Improving a minibinder against a YbgC/FadM family thioesterase

The target is an acyl-CoA thioesterase of the YbgC/FadM family. Its binding site combines an exposed β-strand, a neighbouring helical patch and nearby loops. The binder is a 90-residue minibinder. All structures and effects described here are predictions from a structural model, and none has been measured.

Target sequence: MSEACDFFLPVRVYIEDTDAGGIVFYANYLKFMERARTERIRSLGFPRLETLNPDVLFVVHSLSVRYHGPARLDDLLHVTADMTGLGRTWMDFEQTVLRPEDGAVLTRGQVRVACIDRERQRPVAMPATLRAALQPIIKEPVA

Starting binder sequence: GGPVLLPFPDGVSIALERDFSSDDDDLRVTVFKGDDEREYRFKRGTPDAFDDDGVLAARFRSDNSEIEFSATFDPETNEMTLTIEFFFES

In the starting model, binder strand 7 pairs with the target strand from H61 to Y67, through backbone hydrogen bonds made by M80, L82, I84 and F86. Binder strand 1 runs past the target's A27, K31, V59 and V60, and the binder's R18 forms a salt bridge with target D19. Each mutant is built on the parent sequence, meaning the best design so far, and compared with it. Mutations are always in the binder, and target residues are labelled as such.

Swapping in L16W+T83F+I84F is predicted to leave a much weaker binder, one the model cannot place reliably. In the parent, L16 rests on target A27, I84 lies against target L63, and T83 only grazes the target strand. Three bulky aromatic rings may be more than this interface can accommodate.

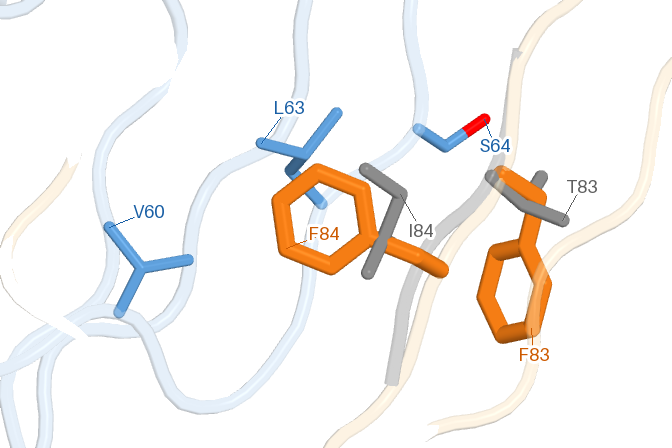
I84F and T83F near target V60, L63 and S64, with old side chains in gray, new ones in orange and target residues in blue. Each close-up shows one of several predicted models, with close polar atoms joined by dashes; the text goes by what most predictions agree on, which may be fewer bonds.

According to the prediction, E79A+L82K+E85V binds far worse than the parent, with no dependable pose. Alanine cannot keep E79's hydrogen bond to target H68, and valine shortens the side chain lying over target H61 and S62. Lysine brings a charge to where L82 meets target L63, a plausible penalty in a nonpolar setting.

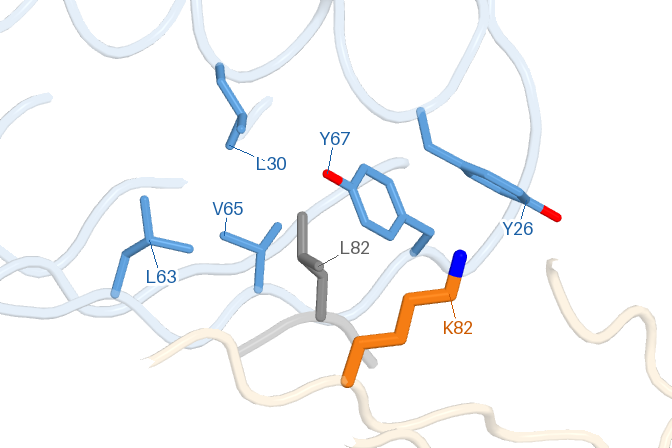
L82K, laid onto the parent's pose, with target Y26, L30, L63, V65 and Y67.

Against the target, V4I+P9F+D10E is expected to perform far worse, and its position is uncertain. V4 sits on the target helix at A27, N28 and K31, P9 fits against target V59, I116 and Q121, and D10's backbone bonds to that glutamine. Every replacement is larger, so crowding is a possible cause.

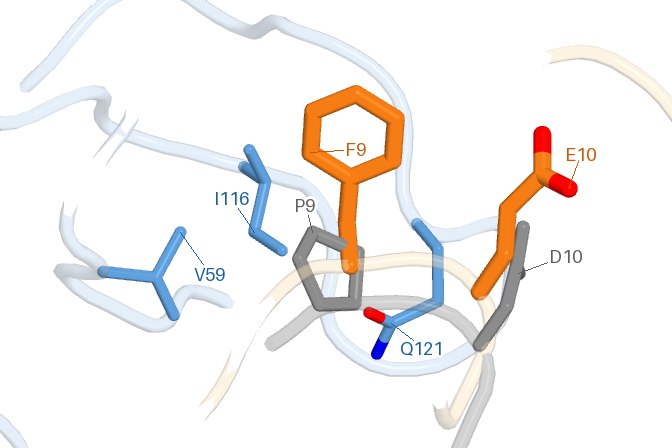
P9F and D10E beside target V59, I116 and Q121.

Introducing P7K+F8M+G11D gives a stronger predicted binder. P7 had no lasting contact, whereas K7 touches target V59 and forms a backbone hydrogen bond with target V60. Proline lacks an amide hydrogen, so replacing it may let strand 1 pair with the target. M8 keeps the contact with target V60, and D11 adds a backbone bond to target Q121. Elsewhere, L16 shifts from target A27 to L30, F88 leaves target I116, and E89 loses its bond to target R122. The gain belongs to the three mutations together, and this mutant becomes the parent sequence.

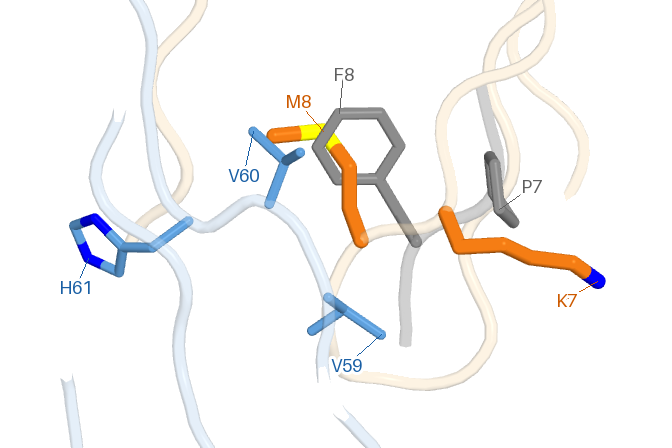
F8M and P7K alongside target V59, V60 and H61.

The model has K7Q+R44D+N78W+E85L binding worse than this new parent. Q7 keeps the backbone bond to target V60, but D44 loses the hydrogen bond and packing that arginine had with target Y26. W78 only brushes target Y67, and L85 sits more loosely on target S62 than glutamate did. M8 and L16 also lose their nonpolar contacts, and a new bond from T83 to target S64 apparently does not compensate.

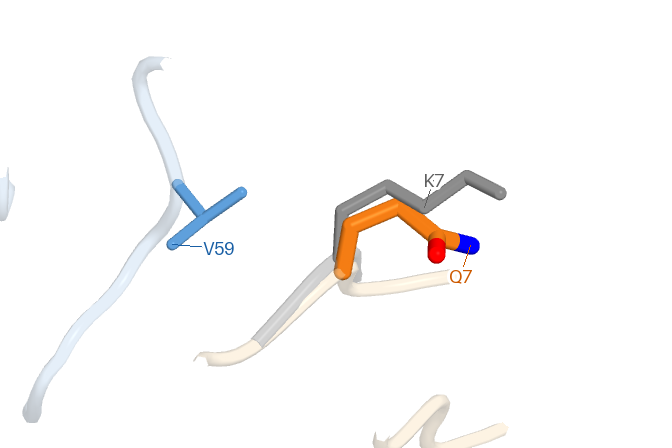
K7Q next to target V59.

L16V+R18F+T81D+L82H is predicted to perform far worse, without settling into a trustworthy pose. Phenylalanine cannot replace R18's salt bridge to target D19, and valine has less reach than L16 toward target L30. Strand 7 also gains an acid at the lightly engaged position 81 and a polar ring at 82. Any of these could contribute.

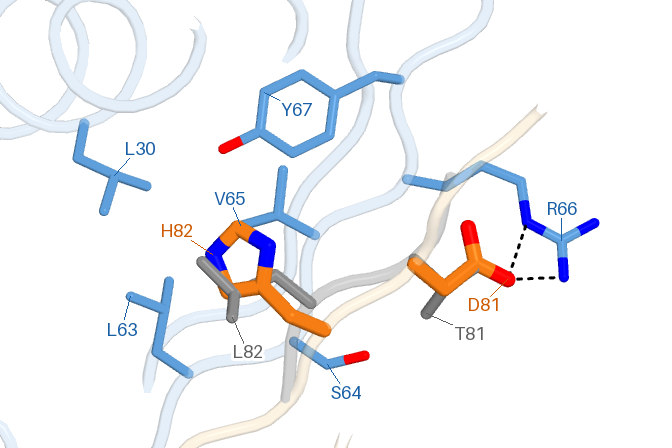
L82H and T81D with target L30 and the target strand from L63 to Y67.

Swapping in G1N+L82N+F86K should greatly weaken binding, according to the model, which finds no reliable placement. The original residues hydrogen-bond through their backbones to target E16, V65 and H61, respectively. The replacements could in principle do the same, so the loss may reflect the removal of hydrophobic side chains from strand 7, or of glycine's flexibility.

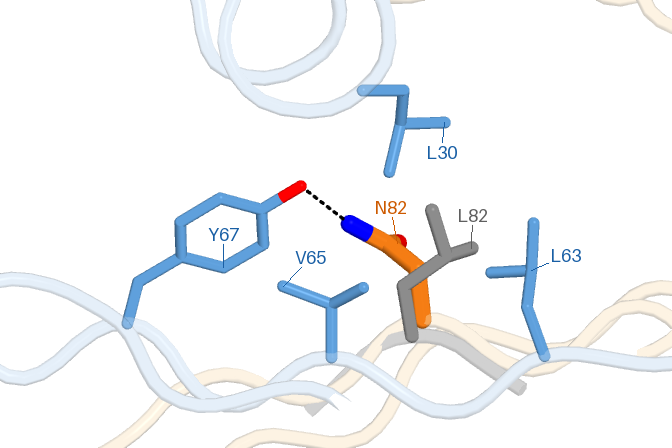
L82N among target L30, L63, V65 and Y67.

According to the prediction, E17Y+L27R+E79H+I84V binds far worse, and its pose is unresolved. E17 makes little contact, but L27 leans on target F25, where a charged arginine seems a poor substitute. Histidine gives up the salt bridge that E79 makes with target R66 in this parent, and valine offers target L63 less surface than isoleucine.

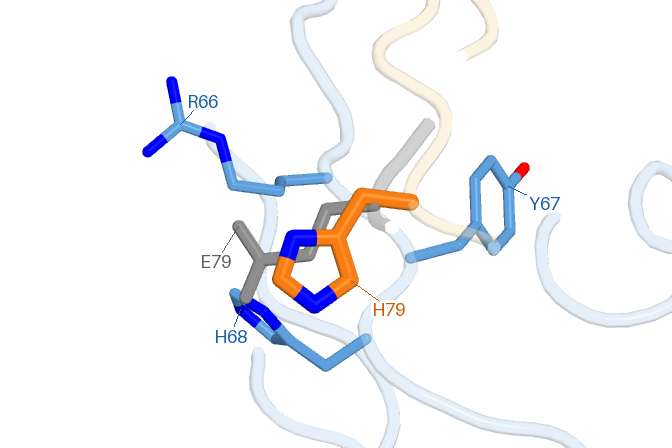
E79H beside target R66, Y67 and H68.

Against the target, K7E+P9V+E17K+E85D is expected to fare far worse, with no clear binding arrangement. It reverses the charges at 7 and 17, replaces the rigid ring lying on target V59 and I116, and shortens the acid over target S62. The parent's contacts do not single out a cause.

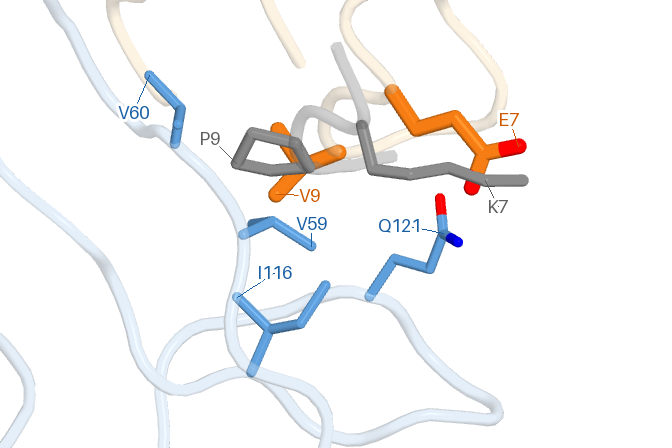
P9V and K7E near target V59, V60, I116 and Q121.

Introducing D10N+T81I+F86Y leaves predicted binding about the same. N10 keeps the backbone bond to target Q121, and Y86 keeps those to target H61, so these conservative changes appear tolerated. I81 now rests against target R66 and E85 reaches target H61, but D11 loses its bond to target Q121. The parent sequence stays unchanged.

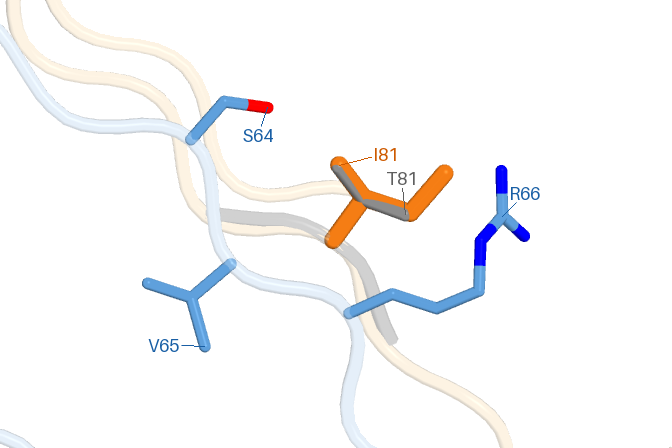
T81I facing target S64, V65 and R66.

The model has V4A+D10N+D11A+F88P binding far worse and cannot position it with confidence. D10N was tolerated in the previous mutant. The alanines trim side chains that meet target A27 and K31 at position 4, and target Q121 at position 11. Proline removes the ring lying on target R122 and P123 and may distort the end of strand 7.

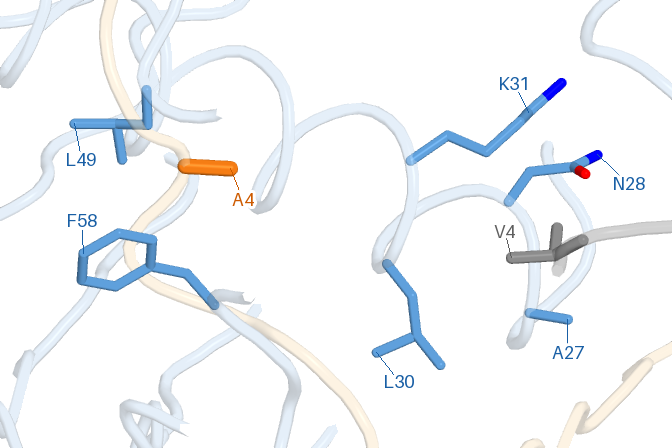
V4A, laid onto the parent's pose, with target A27, N28, L30, K31, L49 and F58.

D25I+L27E+L82A is predicted to perform far worse, again with an uncertain pose. Removing D25's negative charge from near target D19 ought to help, but L27E places another acid beside target F25. L82A strips most of a hydrophobic side chain from the paired strand and may leave a gap.

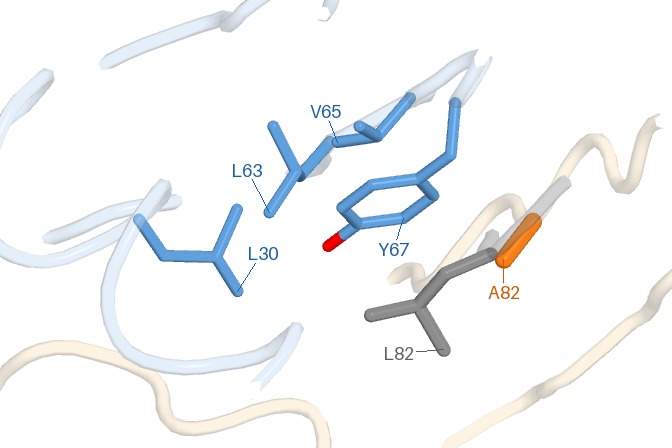
L82A with target L30, L63, V65 and Y67.

Swapping in V4A+D25N+E39V+T83N yields a stronger predicted binder. N25 removes the like-charge pairing with target D19 while staying polar, and N83 hydrogen-bonds to target S64, which threonine only skimmed. A4 still touches target A27 and K31, so V4A alone is unlikely to explain the earlier loss in which it took part. Position 39 stays off the interface. G2 gains a backbone bond to target K31, and E85 reaches target H61. Charge relief and the new bonds are plausible explanations, though no mutation is isolated. All four carry forward into the new parent sequence.

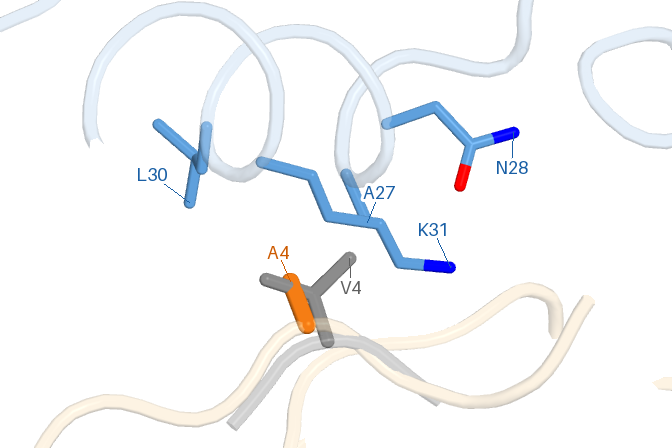
V4A against target A27, N28, L30 and K31.

According to the prediction, E79T+I84M+F86H+E89R binds worse than that parent. M84 and H86 preserve the strand pairing, and position 89 remains barely engaged with target R122. The clearest loss is E79's hydrogen bond to target H68, which the shorter threonine does not make. New contacts from R44 to target Y26 and from T81 to target R66 seem insufficient to offset it.

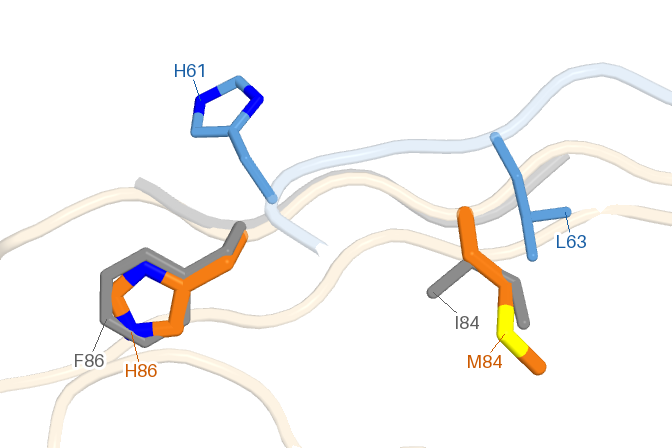
I84M and F86H beside target H61 and L63.

Against the target, K7R+M8Y+E85N+E89A is expected to perform worse. Y8 touches target V59 and bonds to the backbone of target V60, but R7 loses its own backbone bond there. Strand 1 rearranges: L6 trades target L63 for V60, P9 trades target V59 for Q121, and the adjoining D11 loses its hydrogen bond. N85 only grazes target H61 and S62, and A89 loses a marginal contact. The larger ring at 8 may be disturbing the strand's fit.

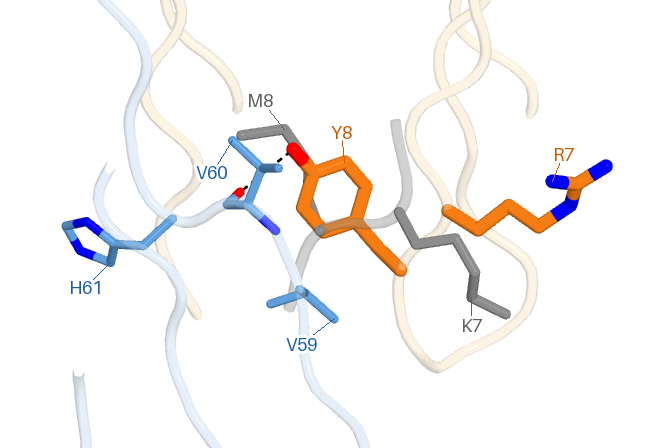
M8Y and K7R along target V59, V60 and H61.

Introducing P3S+D51S+A58G weakens predicted binding. S3 makes backbone hydrogen bonds to target N28 and K31, where proline made little contact, and G1 gains bonds too. However, G2 and A4 lose their hold on target K31. Positions 51 and 58 are off the interface, so the contacts do not fully explain the result. Glycine in strand 5 might destabilize the binder's own fold.

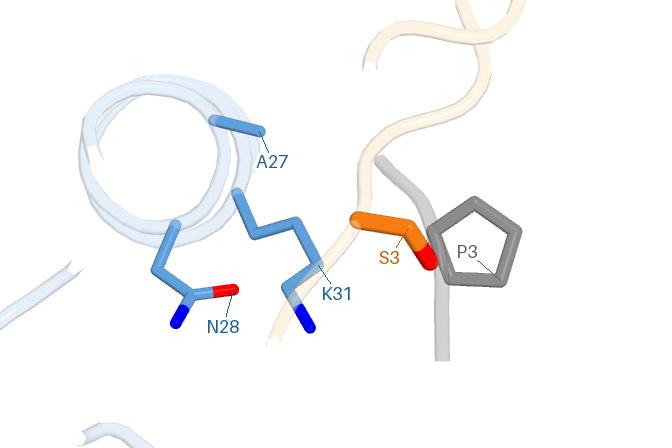
P3S near target A27, N28 and K31.

The model has G2V+R18K+L27P+F88D binding far worse, in a shifted pose. V2 loses the bond to target K31, K18 fails to keep the salt bridge to target D19, and neither K18 nor P27 touches target F25. D88 barely reaches target R122, where phenylalanine covered target Q121 through P123. M8, D10 and L16 lose contacts as well. Proline in strand 3 may compound these losses by disrupting the binder's sheet.

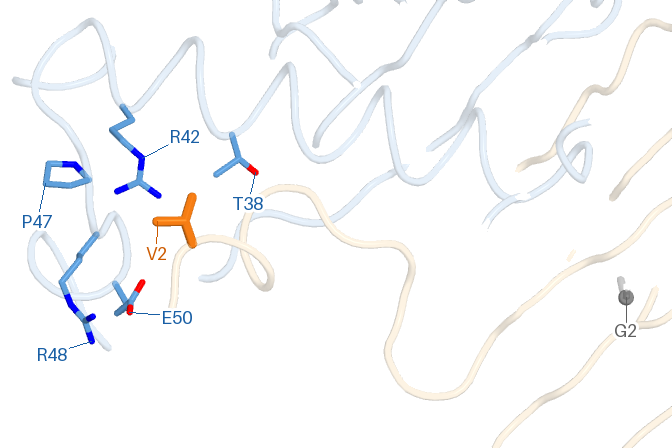
G2V, with the parent laid onto the new pose, near target T38, R42, P47, R48 and E50.

The best design therefore combines P7K+F8M+G11D with V4A+D25N+E39V+T83N. It is predicted to bind far better than the starting design, and its interface is modelled with confidence.

Final binder sequence: GGPALLKMPDDVSIALERDFSSDDNDLRVTVFKGDDERVYRFKRGTPDAFDDDGVLAARFRSDNSEIEFSATFDPETNEMTLNIEFFFES

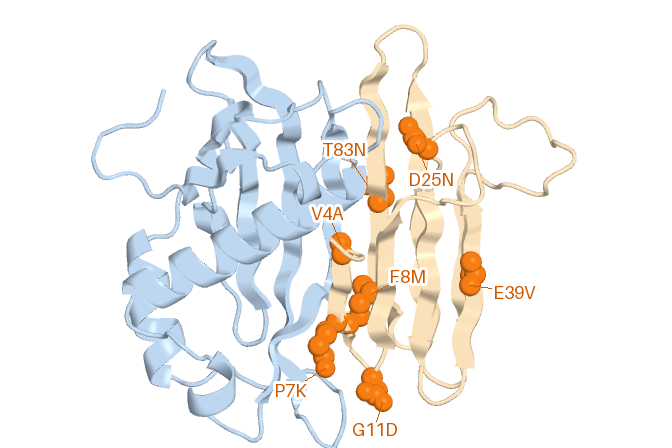
The final complex, with the target in pale blue, the binder in pale orange and side chains that differ from the start as orange spheres.

For this target, the predictions favor backbone pairing from binder positions 80, 82, 84 and 86 to the target strand, extended by a non-proline residue at 7 that bonds to target V60. They favor hydrophobic side chains along that pairing: methionine at 80 against target Y26 and Y67, leucine at 82 and isoleucine at 84 against target L63, and phenylalanine or tyrosine at 86. Around this core, they favor a small residue at 4, methionine at 8, proline at 9, leucines at 16 and 27 for target L30 and F25, and phenylalanine at 88 for the target's Q121 to P123 loop.

The favored polar residues are arginine at 18 for target D19, a neutral residue at nearby 25, glutamates at 79 and 85 for target H68 and H61, and asparagine at 83 for target S64. Backbone bonds from 10 and 11 reach target Q121. The predictions disfavor charged, polar or very small residues at 82, charge or proline at 27, loss of the ring at 88, and several bulky additions at once. Because every mutant changes several positions, these preferences are inferences from combinations.